# Fitting a Nanobody to a Streptomyces STAS Domain Protein

A glutamate juts from one helix of the target, flanked on neighboring turns by an arginine and a glutamine. This polar ridge runs beside a largely hydrophobic strand in a STAS domain-containing protein from Streptomyces, and the binder facing it is a nanobody.

Target sequence: MDATEPIVLVVRGRLAMADTARLCEELTVQITTRGAADGTGAIGEAICDVGGLVRPDLVAVNTLARLHLTARRHGLRLRLRGADRELHLLLGLVGLSVLAEEARP

Starting nanobody: QVQLQESGGGLVQAGGSLRLTCALSERIPRFNALGWFRQPPGKEREFVASLRSANGDTHYTDSVKGRFTISRDNAENTLYLQMNSLKTEDTAVYYCAARAKITVNPREDFDYWGQGTQVTVSS

Here is the predicted structure of the unmutated complex.
């Protein structure tokens, strides 16, 4: 795998609270694994494809906020792909519009 | 190139045991999840077991719970499937699989696949 490829997360269906911790843990492991293999700690990005998310709610927003913070702690930028209008509005309500800006067409 | 190679299949009597091995060409922690699937004669490929790399969590299809164990050896870049108390309905081609993407569903989005190894359970 190329160390410059973004880390990809794919979210389908409805998110539960238990998914939040697991996704953040897996993101952390992928970040550290790529850094160890690379030896440079290169700054890059993670892409979270949310096009399959069903009825986004506050659990979904919390999960994305946690993923955002996890990526930032390790110097990565989280970008969303496929966010619908409802998710954009929810993100705006909680001050997370920055996540959606680069996912817009 | 990511390559996966299964071994350890064969003919075994019902009630017996068999251990499948999968050699990977990349380090196991580079994958988000590892898994085993099987294709019984005349049927579609079905999920058997998966293991999440981050925390070691395992997931099994109901028909193999308590009989099959998925495990790994990161130093040897190897995935295992220990199959105990085998039944004739376990007869299938078994496939090793790996996933690089992070997903919620432990059974979906496997990107890399082996060639398969035949397991035949006789009565």
């Amino acid at each position: 795998m190329d160390a410059t490829e973004p880390i990809v997360l794919v979210v389908r269906g409805r998110l539960a609270m238990a998914d939040t911790a697991r996704l953040c843990e897996e993101l952390t492991v992928q970040i550290t694994t790529r850094g160890a293999a690379d030896g440079t700690g290169a700054i890059g990005e993670a892409i979270c494809d949310v096009g399959g998310l069903v009825r986004p709610d506050l659990v979904a927003v919390n999960t994305l906020a946690r993923l955002h913070l996890t990526a930032r702690r390790h110097g990565l930028r989280l970008r969303l792909r496929g966010a619908d209008r409802e998710l954009h509005l929810l993100l705006g309500l909680v001050g997370l519009s920055v996540l959606a800006e680069e996912a817009r067409p | 190139q990511v390559q996966l190679q299964e071994s350890g299949g064969g003919l075994v009597q019902a009630g017996g045991s068999l251990r499948l091995t999968c050699a990977l060409s990349e380090r196991i922690p580079r994958f988000n999840a590892l898994g085993w699937f099987r294709q019984p004669p005349g049927k579609e490929r079905e999920f058997v077991a998966s293991l999440r790399s981050a925390n070691g969590d395992t997931h099994y299809t109901d028909s193999v719970k308590g009989r099959f164990t998925i495990s790994r050896d990161n130093a040897e870049n190897t995935l295992y499937l220990q199959m105990n108390s085998l039944k004739t309905e376990d007869t299938a081609v078994y496939y090793c699989a790996a996933r690089a993407k992070i997903t919620v569903n432990p059974r979906e989005d496997f990107d890399y696949w082996g060639q398969g190894t035949q397991v035949t359970v006789s009565s």

All structures and outcomes here are computed, and none has been tested experimentally. Residues are numbered sequentially along each chain, not by an antibody scheme. Every substitution is in the binder, and each step is compared with the best design so far, initially the starting nanobody.

## Step 1: Ile102Phe/Asp109Tyr

In CDR3, Ile102 pairs its backbone with the target's Val8 and Val10 and rests against Leu9, Glu26, Leu27 and Gln30. Asp109 forms a salt bridge with target Arg12. I'm curious: does Ile102Phe/Asp109Tyr leave the target bound more firmly?

Result: No, far less firmly, by prediction. No reliable pose emerges. A ring may crowd the space between strand and helix, and tyrosine lacks aspartate's charge, but the effects cannot be separated.

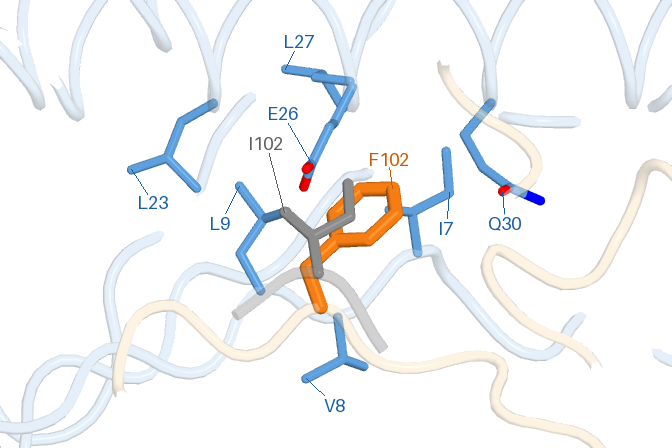
Ile102Phe near target Leu9, Glu26 and Leu27, with the old side chain gray, the new one orange and target residues blue. These views use one predicted model apiece and draw its polar contacts as dashes; the text counts only contacts that most of the models share.

## Step 2: Ile102Thr

Threonine branches like Ile102, which lies on the target's Leu9 and Leu27, but is smaller and polar. Is Ile102Thr something I'd regret ordering?

Result: Probably; predicted binding gets much worse. The model cannot place the binder with confidence. A hydroxyl is likely a poor replacement for hydrocarbon among these leucines.

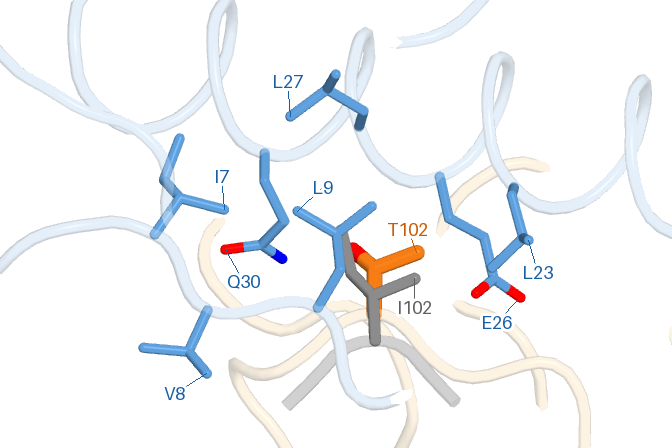
Ile102Thr with target Val8, Leu9, Leu23 and Leu27.

## Step 3: Ile102Leu

Leucine matches Ile102 in size and greasiness, offering the same target leucines a different branching pattern. What happens to binding with Ile102Leu?

Result: Predicted binding deteriorates, though less than with threonine. The pose is again uncertain. Shape seems to matter too, perhaps because isoleucine's branch near the backbone favors strand pairing.

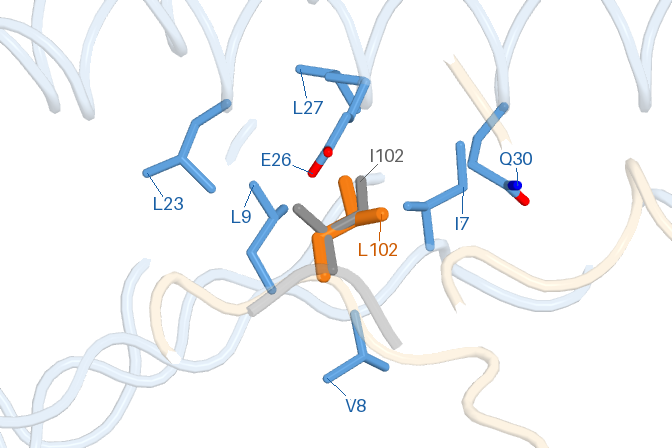
Ile102Leu with target Leu9, Glu26, Leu27 and Gln30.

## Step 4: Pro29Lys

Pro29 in CDR1 only grazes the target's Gln30 and Thr33. How does the Pro29Lys variant bind compared with the best design so far?

Result: It is predicted to bind more tightly, and is carried forward. Lysine makes equally little contact. Elsewhere, binder Asn32 moves its hydrogen bond from target Glu26 to Gln30, and binder Glu108 gains a salt bridge with Arg12, while Arg27 leaves target Ala37 and Ile102 leaves Gln30. Any benefit appears indirect.

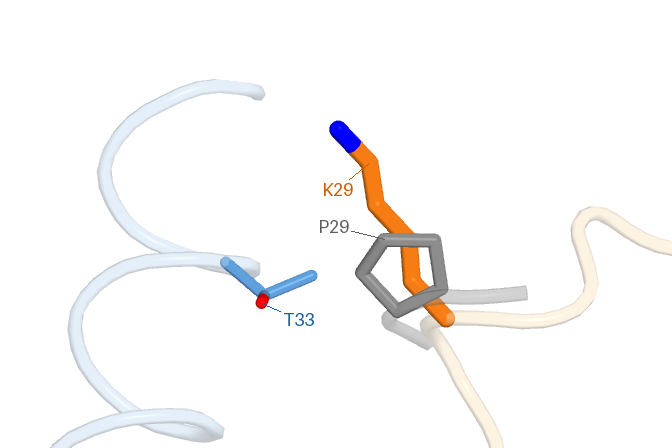
Pro29Lys beside target Thr33.

## Step 5: Lys101Trp

Lys101 in CDR3 lies against Val8 on the target's strand. Would Lys101Trp hurt the binder's grip?

Result: Yes, it is expected to weaken binding greatly. No dependable pose is found. A slim, flexible chain can lie along the strand, whereas a rigid indole may obstruct the backbone pairing next door.

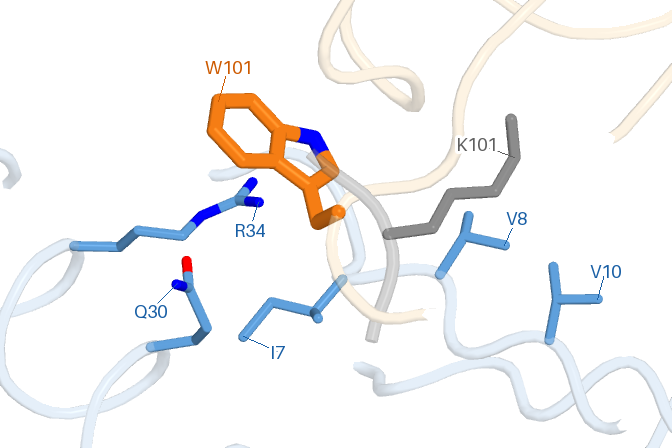
Lys101Trp with target Ile7, Val8 and Val10.

## Step 6: Glu26Lys

The binder's own Glu26, in CDR1, touches target Met1 and hydrogen-bonds to its backbone. Does Glu26Lys leave the target bound more firmly?

Result: No, less firmly in the model. Lysine finds no lasting partner, and binder Arg30 also loses Met1, although Ile102 regains target Gln30. A positive charge may be unwelcome near the target's amino terminus.

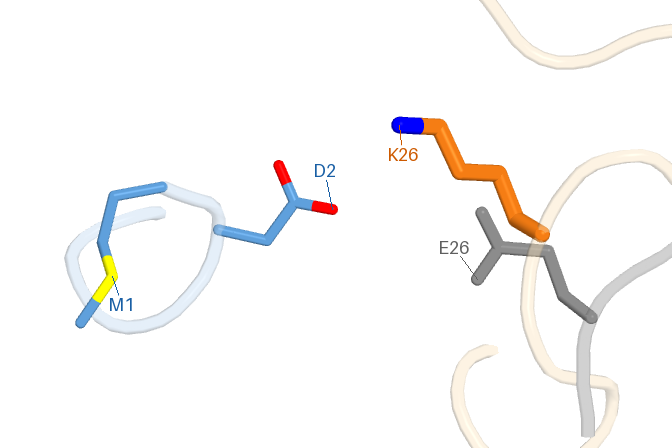
Glu26Lys near target Met1 and Asp2.

## Step 7: Ile102Trp/Asp109Val

Ile102 still sits between the target's strand and helix, and Asp109 still pairs with target Arg12. Would I regret ordering Ile102Trp/Asp109Val?

Result: Probably; computed binding gets far worse, with no trustworthy pose. Tryptophan may be too large and valine cannot form a salt bridge, so either or both could be responsible.

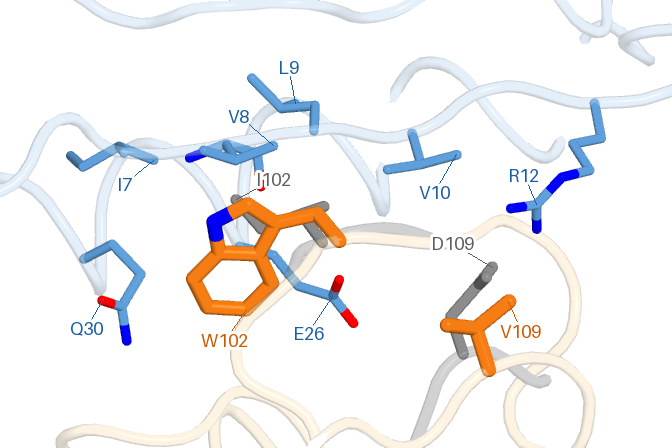
Ile102Trp/Asp109Val laid onto the earlier design's pose, with target Leu9, Val10, Arg12 and Glu26.

## Step 8: Phe31Asn

Phe31 in CDR1 now just brushes target Gln30. What happens to binding when the binder carries Phe31Asn?

Result: Binding is predicted to deteriorate. Asparagine also only brushes Gln30. Binder Glu26 loses target Met1, while Ala54 and Ile102 gain contact with target Glu25 and Gln30, respectively. The ring may help shape CDR1.

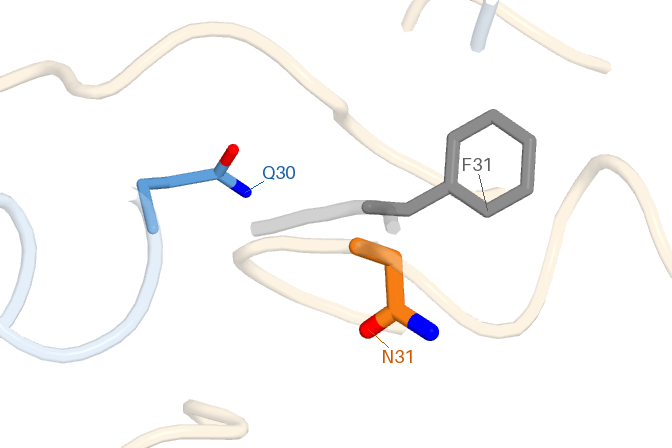
Phe31Asn beside target Gln30.

## Step 9: Lys29Pro/Ala33Gly/Ala100Gly/Thr103Val

Lys29 skims target Gln30 and Thr33, and Thr103 skims target Val10, Leu23 and Glu26. Binder Ala33 and Ala100 have no steady contact. How does Lys29Pro/Ala33Gly/Ala100Gly/Thr103Val compare with the best design so far?

Result: It binds more tightly in the prediction, and all four substitutions are kept. The restored Pro29 makes a backbone hydrogen bond to target Gln30, which Gly100 lightly touches. Gly33 makes no contact, and Val103 skims the same residues as threonine. Binder Glu26 loses Met1, and Val104 loses Leu23. The loops may settle more comfortably, but no single substitution can be credited.

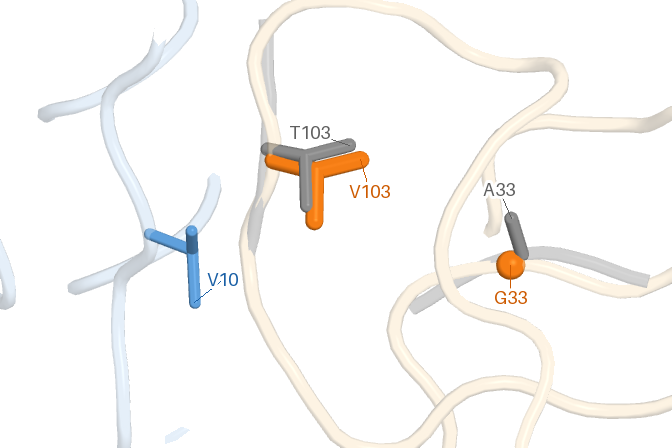
Thr103Val and Ala33Gly, shown with target Val10.

## Step 10: Arg30Asn

Arg30 in CDR1 leans on target Thr33 and hydrogen-bonds to Gln30 through its backbone, but lies near the like charge of target Arg34. Would Arg30Asn hurt the grip?

Result: Yes, modeled binding weakens. Asparagine keeps the Gln30 bond, touches target Ile7 and hydrogen-bonds to Arg34 and the Pro6 backbone. Binder Phe31 takes over Pro29's bond to Gln30. However, the Thr33 contact and Glu108's salt bridge disappear, and these losses may outweigh the gains.

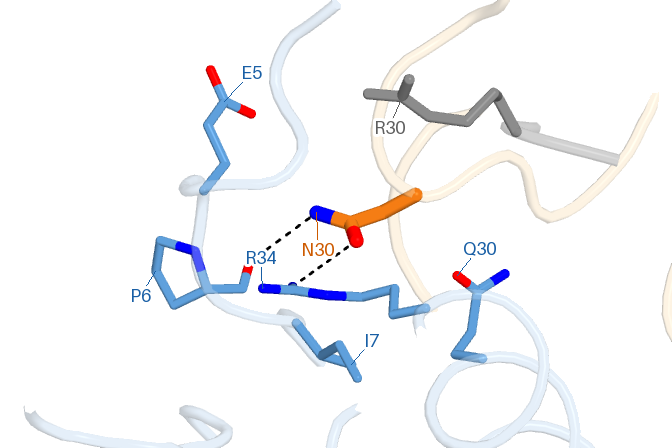
Arg30Asn, with the old binder laid onto the new pose, near target Pro6, Ile7, Gln30 and Arg34.

## Step 11: Gly33Ala/Asp109Glu

Binder Gly33 has no regular contact, while Asp109 shares target Arg12 with Glu108. Does Gly33Ala/Asp109Glu leave the target bound more firmly?

Result: No, the prediction is less firmly. Ala33 stays clear of the target, and Glu109 keeps the salt bridge, but Glu108 loses its own. Binder Phe31 gains Met1, and Val104 gains Leu23 and backbone pairing with Val10. The longer acid may displace its neighbor, though alanine could also contribute.

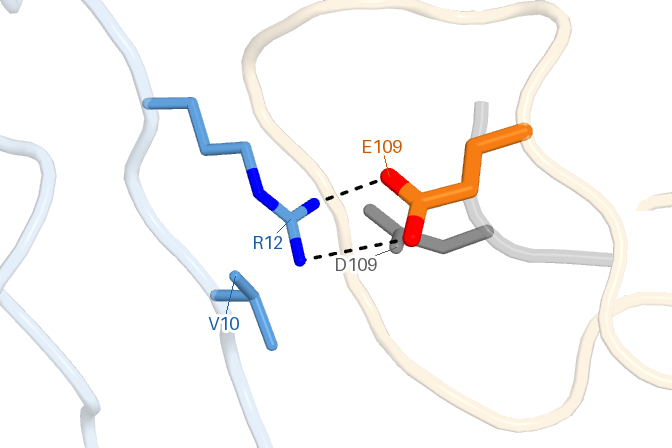
Asp109Glu with target Val10 and Arg12.

## Step 12: Arg27Lys/Pro29Ile/Phe31Ile/Arg52Lys

Arg27 grazes target Thr33 and Ala37, Pro29 bonds to Gln30, and Phe31 brushes it. In CDR2, Arg52 forms a salt bridge with target Glu26 while lying against the like-charged Arg22. Is Arg27Lys/Pro29Ile/Phe31Ile/Arg52Lys an order I'd regret?

Result: Probably; predicted binding falls sharply, and no convincing pose remains. Lysine keeps the charge at 52 without arginine's flat head, but the CDR1 substitutions could equally be the cause.

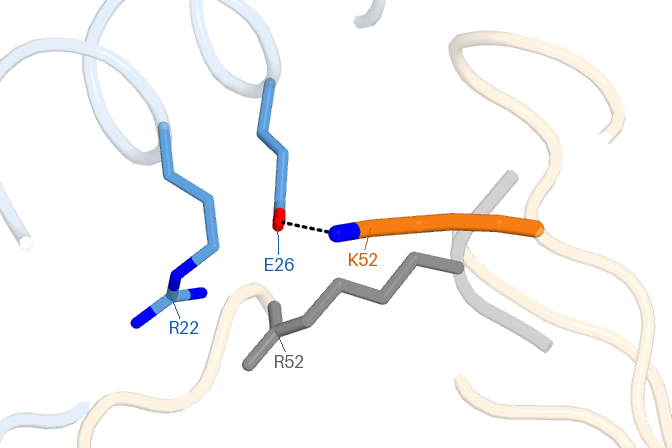
Arg52Lys with target Arg22 and Glu26.

## Step 13: Arg27Ile/Pro29Leu/Arg30Tyr/Asp109Ser

Arg27, Pro29 and Arg30 lie around the target's Gln30 and Thr33, and Asp109 holds target Arg12. What happens to binding with Arg27Ile/Pro29Leu/Arg30Tyr/Asp109Ser?

Result: Computed binding deteriorates severely, and the binder docks differently. Ile27 and Leu29 have no steady contact, Tyr30 lands on target Arg22, and Ser109 scarcely reaches Arg12. Losing the CDR1 contacts and a salt bridge together probably undermines the original pose.

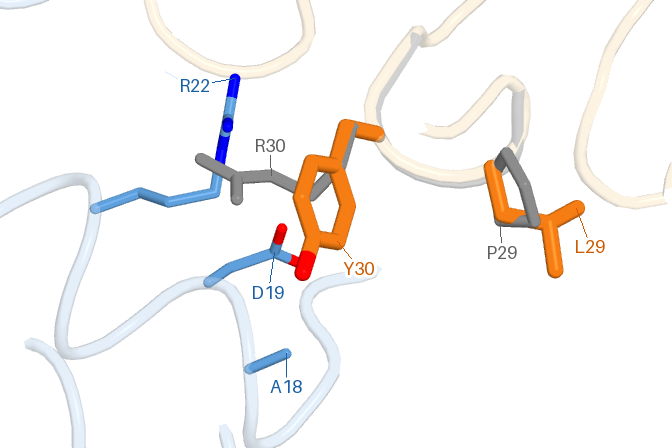
Arg30Tyr and Pro29Leu, with the old binder laid onto the new pose, near target Ala18, Asp19 and Arg22.

## Step 14: Asn32Leu

In the best design so far, Asn32 in CDR1 hydrogen-bonds to target Glu26. How does the Asn32Leu variant compare?

Result: It is predicted to bind far more weakly. Leucine presses on target Glu26 and Gln30 but cannot hydrogen-bond to them. Binder Arg99 gains a salt bridge with Glu26 while nearing Arg22, and Ile102 gains Leu23, but Pro29, Ala54 and Lys101 all lose contacts. Covering this polar ridge with hydrocarbon is probably costly.

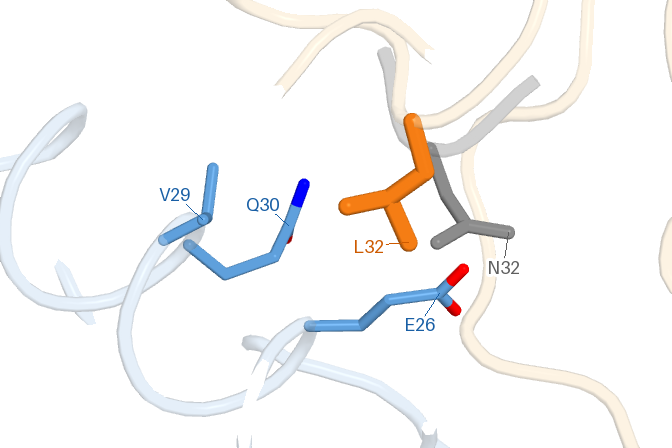
Asn32Leu with target Glu26, Val29 and Gln30.

## Step 15: Val103Met

Val103 in CDR3 lightly touches the target's Val10, Leu23 and Glu26. Would Val103Met hurt the grip?

Result: Yes, binding is expected to weaken. Methionine settles on Val10, binder Glu26 recovers Met1, and Pro29 gains target Thr33, so the contacts do not explain the decline. A branched residue such as valine or threonine may better support the extended backbone.

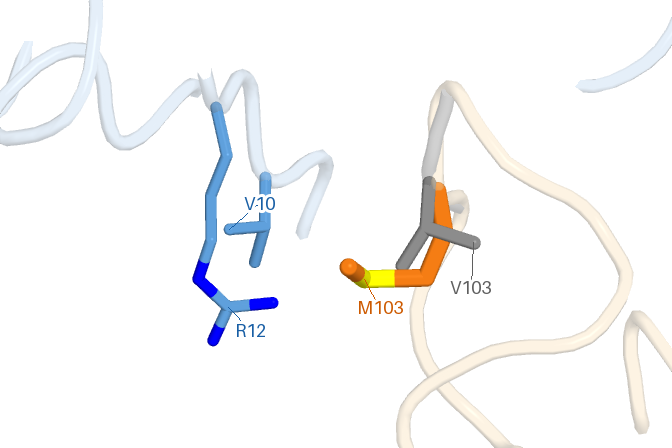
Val103Met with target Val10 and Arg12.

## Step 16: Arg52His

Arg52 pairs with target Glu26 at the price of sitting against target Arg22. Does Arg52His leave the target bound more firmly?

Result: No, much less firmly, according to the model. Histidine hydrogen-bonds to Glu26, but the salt bridge and Arg22 contact vanish, as does Glu108's bridge to Arg12. Arginine's charge and reach appear worth the nearby repulsion.

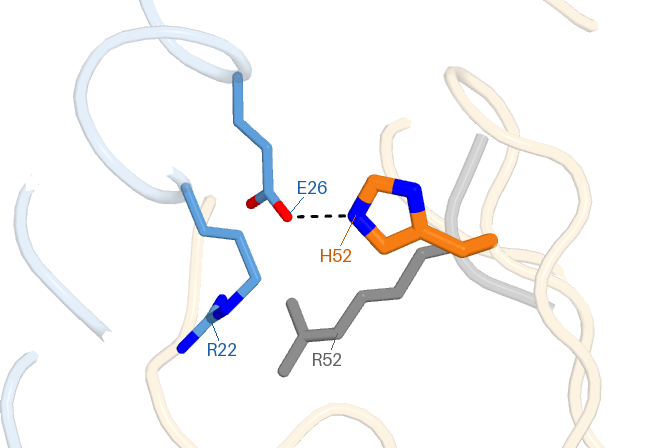
Arg52His with target Arg22 and Glu26.

## Step 17: Glu26Ile/Ser53Thr

Neither binder Glu26 nor Ser53, in CDR2, now has a steady target contact. Is Glu26Ile/Ser53Thr something I'd regret ordering?

Result: No, it improves predicted binding, and both substitutions are kept. Ile26 lies against target Met1, joined by binder Val2 and Phe31, while Thr53 makes no lasting contact. A hydrophobic cluster around the methionine plausibly explains the gain, though neither substitution is tested alone.

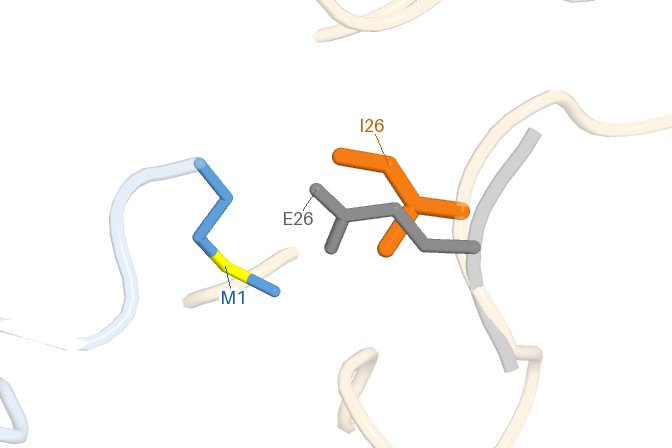
Glu26Ile beside target Met1.

## The resulting design

The best design overall comes from step 17 and carries Glu26Ile/Ala33Gly/Ser53Thr/Ala100Gly/Thr103Val relative to the start. Its predicted binding is far better than the starting nanobody's, and its interface is modeled with confidence.

Final nanobody: QVQLQESGGGLVQAGGSLRLTCALSIRIPRFNGLGWFRQPPGKEREFVASLRTANGDTHYTDSVKGRFTISRDNAENTLYLQMNSLKTEDTAVYYCAARGKIVVNPREDFDYWGQGTQVTVSS

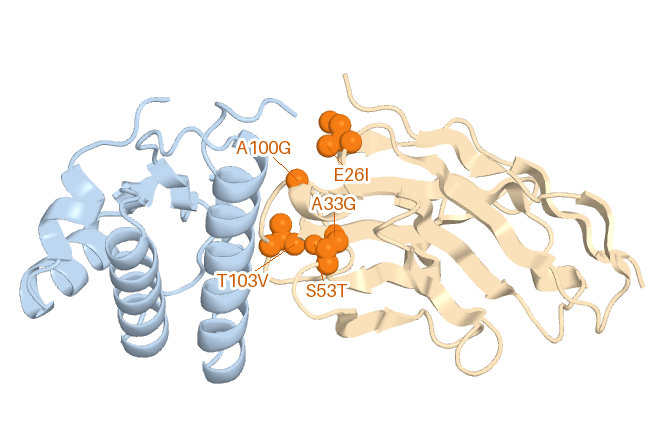
The whole final complex, with the target pale blue, the binder pale orange and side chains that differ from the start as orange spheres.

## What this target wants from a binder

The predictions favor a CDR3 that pairs with the target's strand at Val8 and Val10. Isoleucine at binder position 102 is central, fitting against Leu9, Glu26 and Leu27, and even leucine is a poorer match. Beside it, lysine at 101 and a compact valine at 103 fare better than tryptophan and methionine, respectively. The backbones of Val103 and Val104 hydrogen-bond to target Arg22.

Polar target residues call for polar partners: binder Arg52 and Asn32 for Glu26, and Glu108 and Asp109 for Arg12. Binder Pro29 and Arg30 hold the helix at Gln30 and Thr33, while hydrophobic Val2, Ile26 and Phe31 gather around target Met1.

The predictions argue against bulky rings in the paired stretch of CDR3, leucine at 32 and lysine at 26. They also discourage trading Arg30 for asparagine or Arg52 for histidine to escape a like charge, since both trades lower predicted binding.